# Tuning a minibinder against a Micrarchaeota cytidylate kinase family protein

The binder covers an exposed strand, its flanking loops and a neighboring helix near the C-terminus of the target, a cytidylate kinase family protein from unclassified Candidatus Micrarchaeota. All structures and outcomes here come from computation, and none from experiment.

Target sequence: MIVAISGQSGCGNTTVTGILEEKHGFNRINFTFRDLAKEKETTLEDVVAKAASNPAMDLELDRRLLELVAKEKGDAVIGTRMAIWLDSQKVCNRLGVLQQKLPKIDLKVWLYAPLEVRAARNAIAKPGETPSFTKKRDEDDRKRYKTLYGVDVLEHDFVDLTVNVAKFDAESVAAIIAAAAKRIQK

Starting binder, 64 residues: MKKEELKEQLEELEKYDGFKYEVEGDHLKVYVDGSLIELRKNGDIAYKIMLDIMKIIKNFLEKQ

The binder's third strand pairs with the target's backbone at T162 and N164, while its second helix lies across the target's I176, A180 and R183. Each variant is built on the running best and compared with it. Mutations always refer to the binder.

## L36E/L51I

L36 makes a backbone hydrogen bond with the target's N164, while helix residue L51 has no lasting target contact. The pair is predicted to stabilize the complex and becomes the running best.

E36 keeps that bond and I51 stays off the interface. Binder S35 gains contact with the target's K167 and F168, while binder D33 loses its salt bridge to K167. These shifts don't clearly explain the gain.

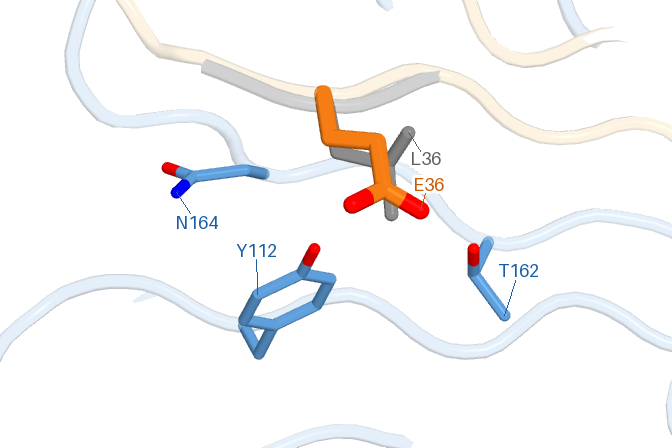
L36E beside Y112, T162 and N164, with the old side chain gray, the new one orange and target residues blue. These views use one predicted model apiece and draw its polar contacts as dashes; the text goes by what most predictions agree on, which may be fewer bonds.

## I37R/E38I

On the pairing strand, I37 rests against the target's F168 and E38 bonds backbone to backbone with T162. This variant is predicted to destabilize the complex greatly, and no reliable pose emerges. Arginine may bring an unpaired charge into a hydrophobic patch.

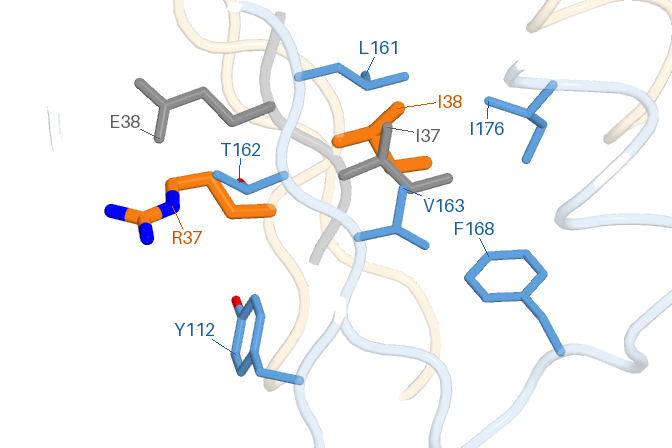
I37R/E38I laid onto the earlier pose, near target T162, V163, F168 and I176.

## D33E/G34K

In the loop before that strand, D33 touches the target's K167 and G34 grazes N164. The mutations are predicted to destabilize the complex sharply.

Yet E33 forms a salt bridge with K167, and K34 makes a backbone hydrogen bond to N164. The contacts don't explain the loss, though the turn may need glycine's flexibility.

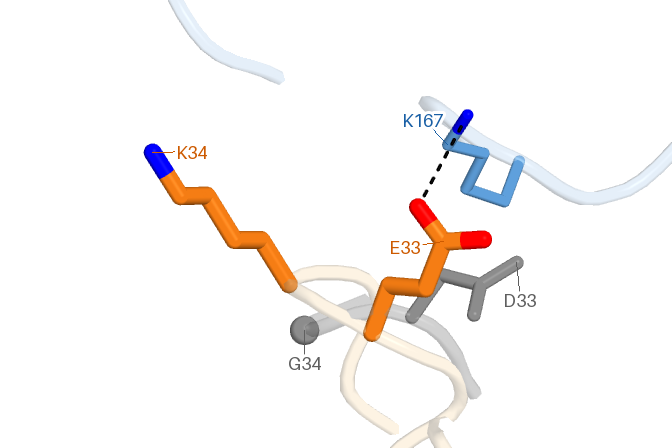
D33E/G34K beside target K167.

## V32M/R40Y/F60D

Strand residue V32 and helix residue F60 both meet the target's F168. Loop residue R40 hydrogen-bonds to the backbones of target D157 and D160. Together, the mutations are predicted to destabilize the complex severely, leaving its pose uncertain. Aspartate is probably a poor substitute for a ring beside F168.

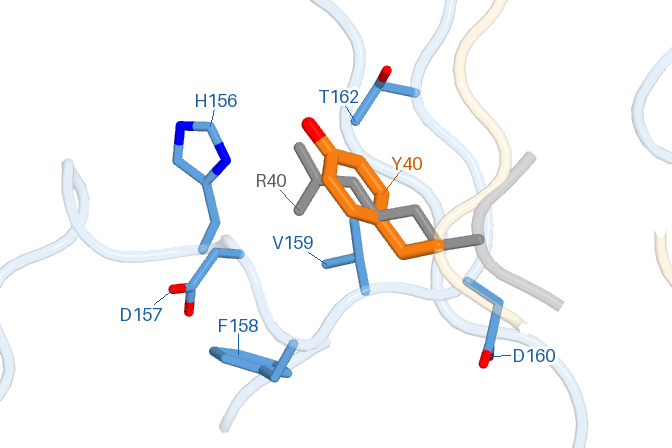
R40Y near target D157, V159 and D160.

## E36L/R40G/K41Y

E36 pairs with the target's N164, R40 binds D157 and D160, and K41 salt-bridges to D160 while touching I184. A large destabilization is predicted.

L36 retains the strand bond, but G40 only brushes D160 and Y41 has no persistent contact. The loop's lost grip on D160 is a likely cause, although reverting position 36 could contribute.

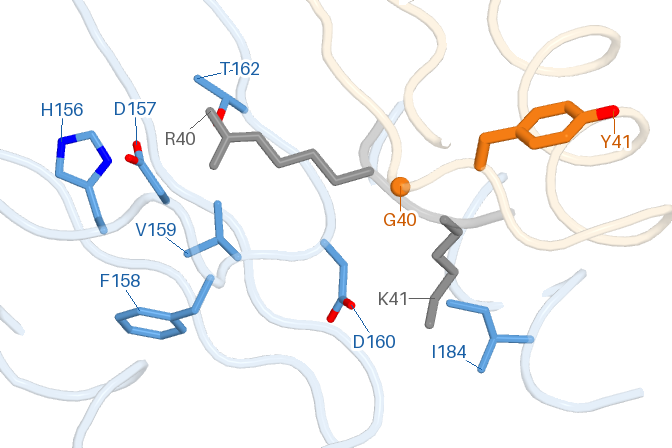
R40G/K41Y near target D157, D160 and I184.

## S35R/D52M/F60R

S35 nestles against the target's N164, K167 and F168, hydrogen-bonding to K167's backbone. D52 salt-bridges to R183, and F60 contacts F168. The combination is predicted to destabilize the complex greatly and yields no dependable pose. Plausibly, the arginines clash with the charge of K167, and methionine cannot replace the salt bridge.

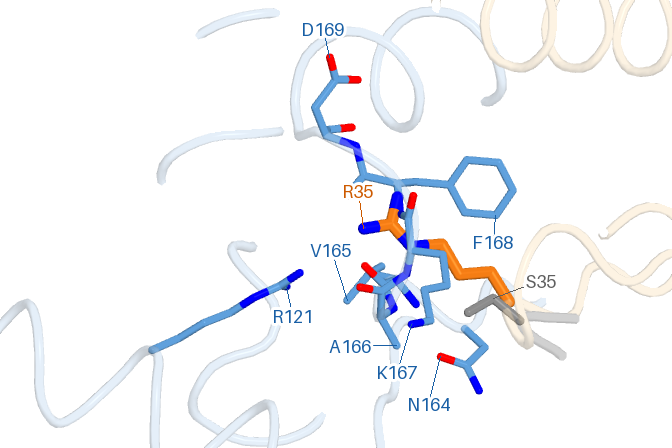
S35R laid onto the earlier pose, near target N164, K167 and F168.

## V32S/K48V

V32 touches the target's F168, and helix residue K48 lies along R183. Changing both is predicted to destabilize the complex substantially.

V48 still reaches R183, but S32 loses F168, and binder S35 gives up its hydrogen bond to K167. Serine may be too small and polar to support this corner.

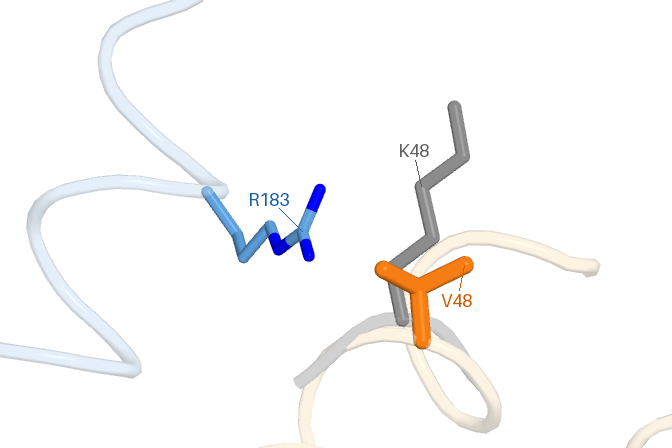
K48V beside target R183.

## E36Q/R40G

E36 supplies the strand bond to the target's N164, and R40 holds D157 and D160. Here the complex is predicted to be far less stable, with no trustworthy pose. Glycine at 40 again accompanies a loss and may loosen the loop, but it is never tested alone.

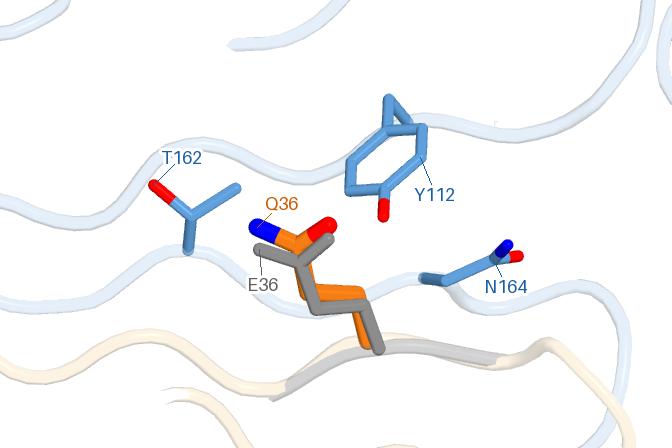
E36Q near target Y112, T162 and N164.

## G34E/S35P

G34 skims the target's N164, while S35 sits against N164, K167 and F168. The pair is predicted to destabilize the complex heavily.

E34 makes no sustained contact, P35's backbone bonds to the target's Y112, and binder E36 takes over the contacts with K167 and F168. The strand appears to slip, perhaps because proline lacks a backbone NH and the turn has lost its glycine.

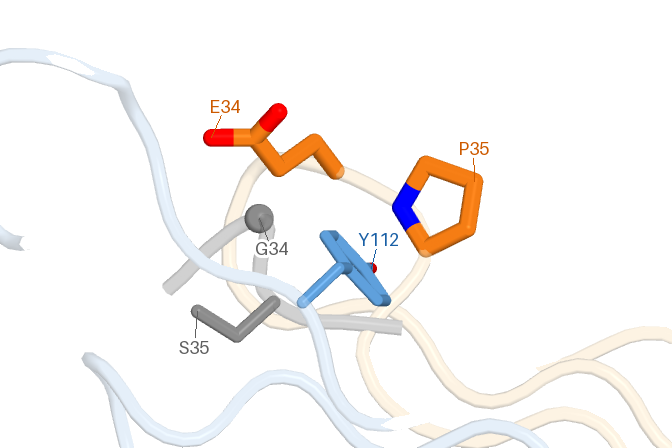
S35P/G34E near target Y112, with the old binder laid onto the new pose.

## R40L/I45V

R40 contacts the target's D157 and D160, and helix residue I45 leans on R183. These mutations are predicted to destabilize the complex severely, and the pose is unresolved. Leucine may suit the acidic loop poorly, or valine may weaken the helix.

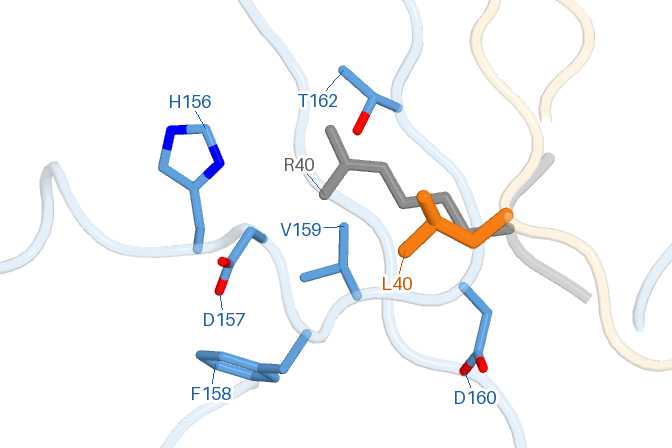
R40L near target D157, V159 and D160.

## G34P/E38D

G34 lightly touches the target's N164, and E38 pairs with T162. The prediction is a major destabilization, without a credible pose. Proline restricts the turn and aspartate is a poor strand former, so either could disturb the pairing.

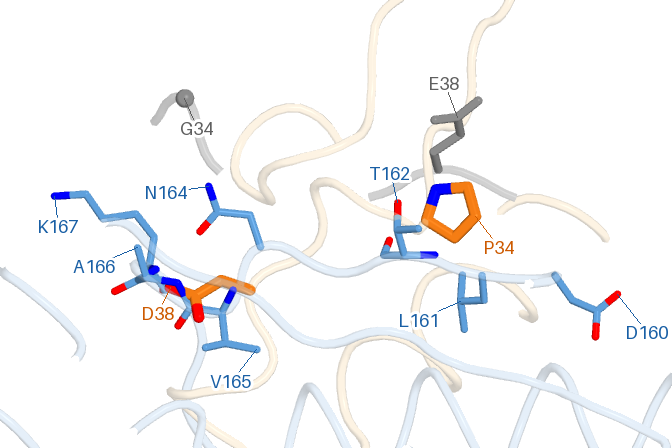
E38D/G34P laid onto the earlier pose, near target T162, N164 and K167.

## S35A/I37V/F60W

S35, I37 and F60 all contact the target's F168, with S35 also hydrogen-bonding to K167. The trio is predicted to destabilize the complex greatly.

V37 touches V163, F168 and I176, and W60 stays on F168. A35 remains beside N164 and K167 but loses the hydrogen bond. That loss, or a poorer fit around F168, could be responsible.

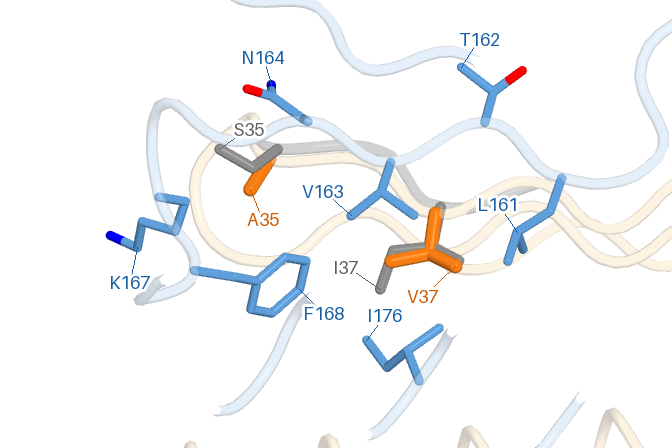
I37V/S35A near target V163, K167, F168 and I176.

## K41I/I49N/I53R

K41 salt-bridges to the target's D160. On the binder helix, I49 covers the target's A180, R183 and I184, while I53 meets I176. This set is predicted to destabilize the complex drastically, and no convincing pose remains. It removes a charge pair and probably forces polar groups against a greasy helix face.

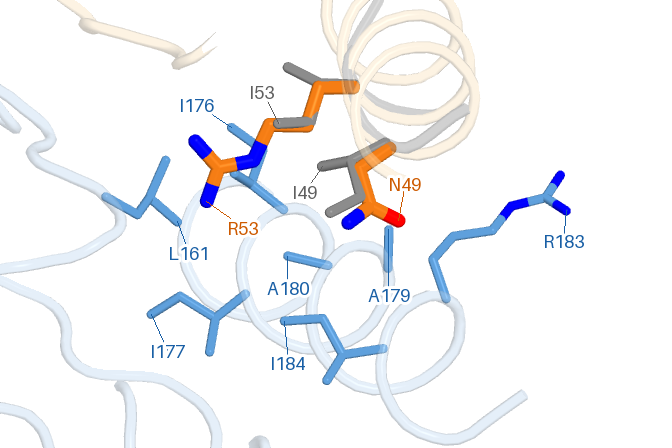
I49N/I53R laid onto the earlier pose, near target I176, A180 and I184.

## V32K/I45Q/D52E

V32 contacts the target's F168, while I45 and D52 engage R183. A large drop in stability is predicted.

E52 preserves the salt bridge, but Q45 only grazes R183 and K186. K32 loses F168 and binder S35 loses its bond to K167, as happens with V32S/K48V. This suggests valine helps position that corner.

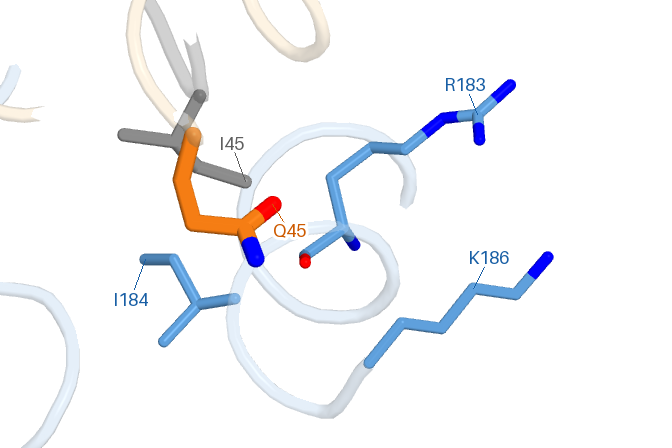
I45Q near target R183, I184 and K186.

## E24Y/E38K/A46M

E38 makes the backbone bond to the target's T162. Neither loop residue E24 nor helix residue A46 has a lasting target contact. The variant is predicted to stabilize the complex, and all three mutations enter the running best.

K38 keeps the bond, while Y24 and M46 stay off the interface. Binder I57 gains contact with the target's F168 as S35 loses it. Lysine might complement the acidic D157 region, but no salt bridge appears and no single mutation can be credited.

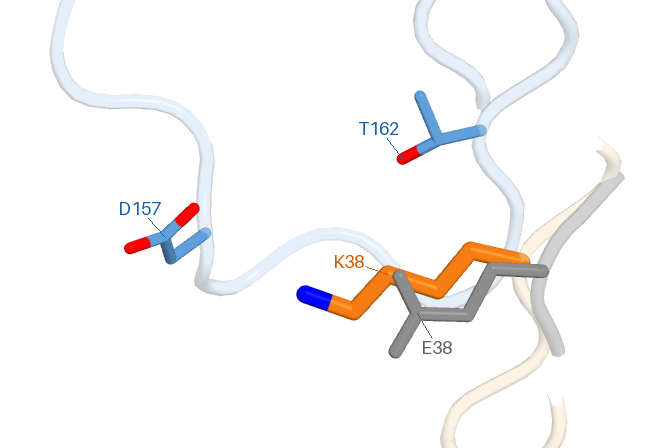
E38K near target D157 and T162.

## R40A/D44E

R40 now makes only its backbone bond with the target's D160, and helix residue D44 has no regular target contact. The pair is predicted to leave the complex's stability about unchanged, so the running best stands.

A40 keeps the bond and nestles against D160, while E44 stays uninvolved. Arginine's side chain thus seems dispensable in this background. The earlier losses involving position 40 may reflect the particular replacements or their companion mutations.

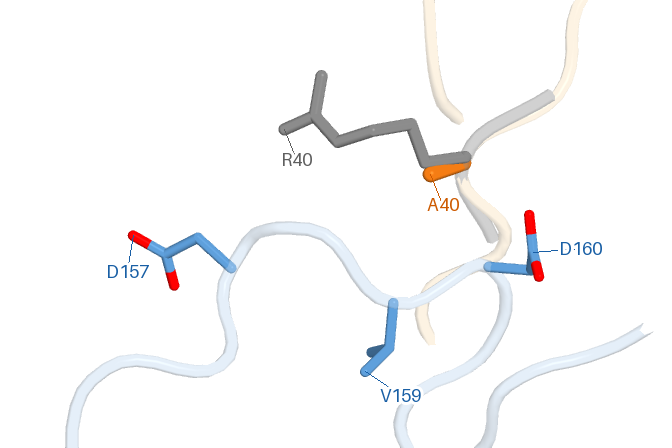
R40A near target D157, V159 and D160.

## The resulting design

The overall best carries E24Y/L36E/E38K/A46M/L51I. It has a confidently modelled interface and is predicted to form a far more stable complex than the starting binder.

Final sequence: MKKEELKEQLEELEKYDGFKYEVYGDHLKVYVDGSEIKLRKNGDIMYKIMIDIMKIIKNFLEKQ

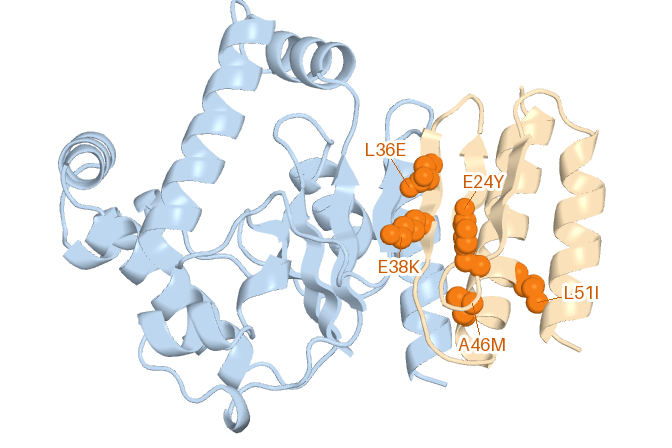
The final complex, with the target pale blue, the binder pale orange and side chains differing from the start as orange spheres.

## What this target wants

The predictions favor intact backbone pairing from binder positions 36, 38 and 40 to the target's N164, T162 and D160. Side chains there have some freedom: glutamate works at 36, lysine at 38, and arginine or alanine at 40. Leading into that strand, they favor a flexible G34 and a small, hydrogen-bonding S35.

They also favor hydrophobic binder residues V32, I37, I57 and F60 around the target's F168, and I45, I49, I53 and I56 along its helix. Binder K41 and D52 provide opposite charges for the target's D160 and R183.

Avoid polar or charged replacements in the hydrophobic patches, proline at 34 or 35, and glycine at 40. Since every variant combines mutations, these preferences for individual positions remain inferences.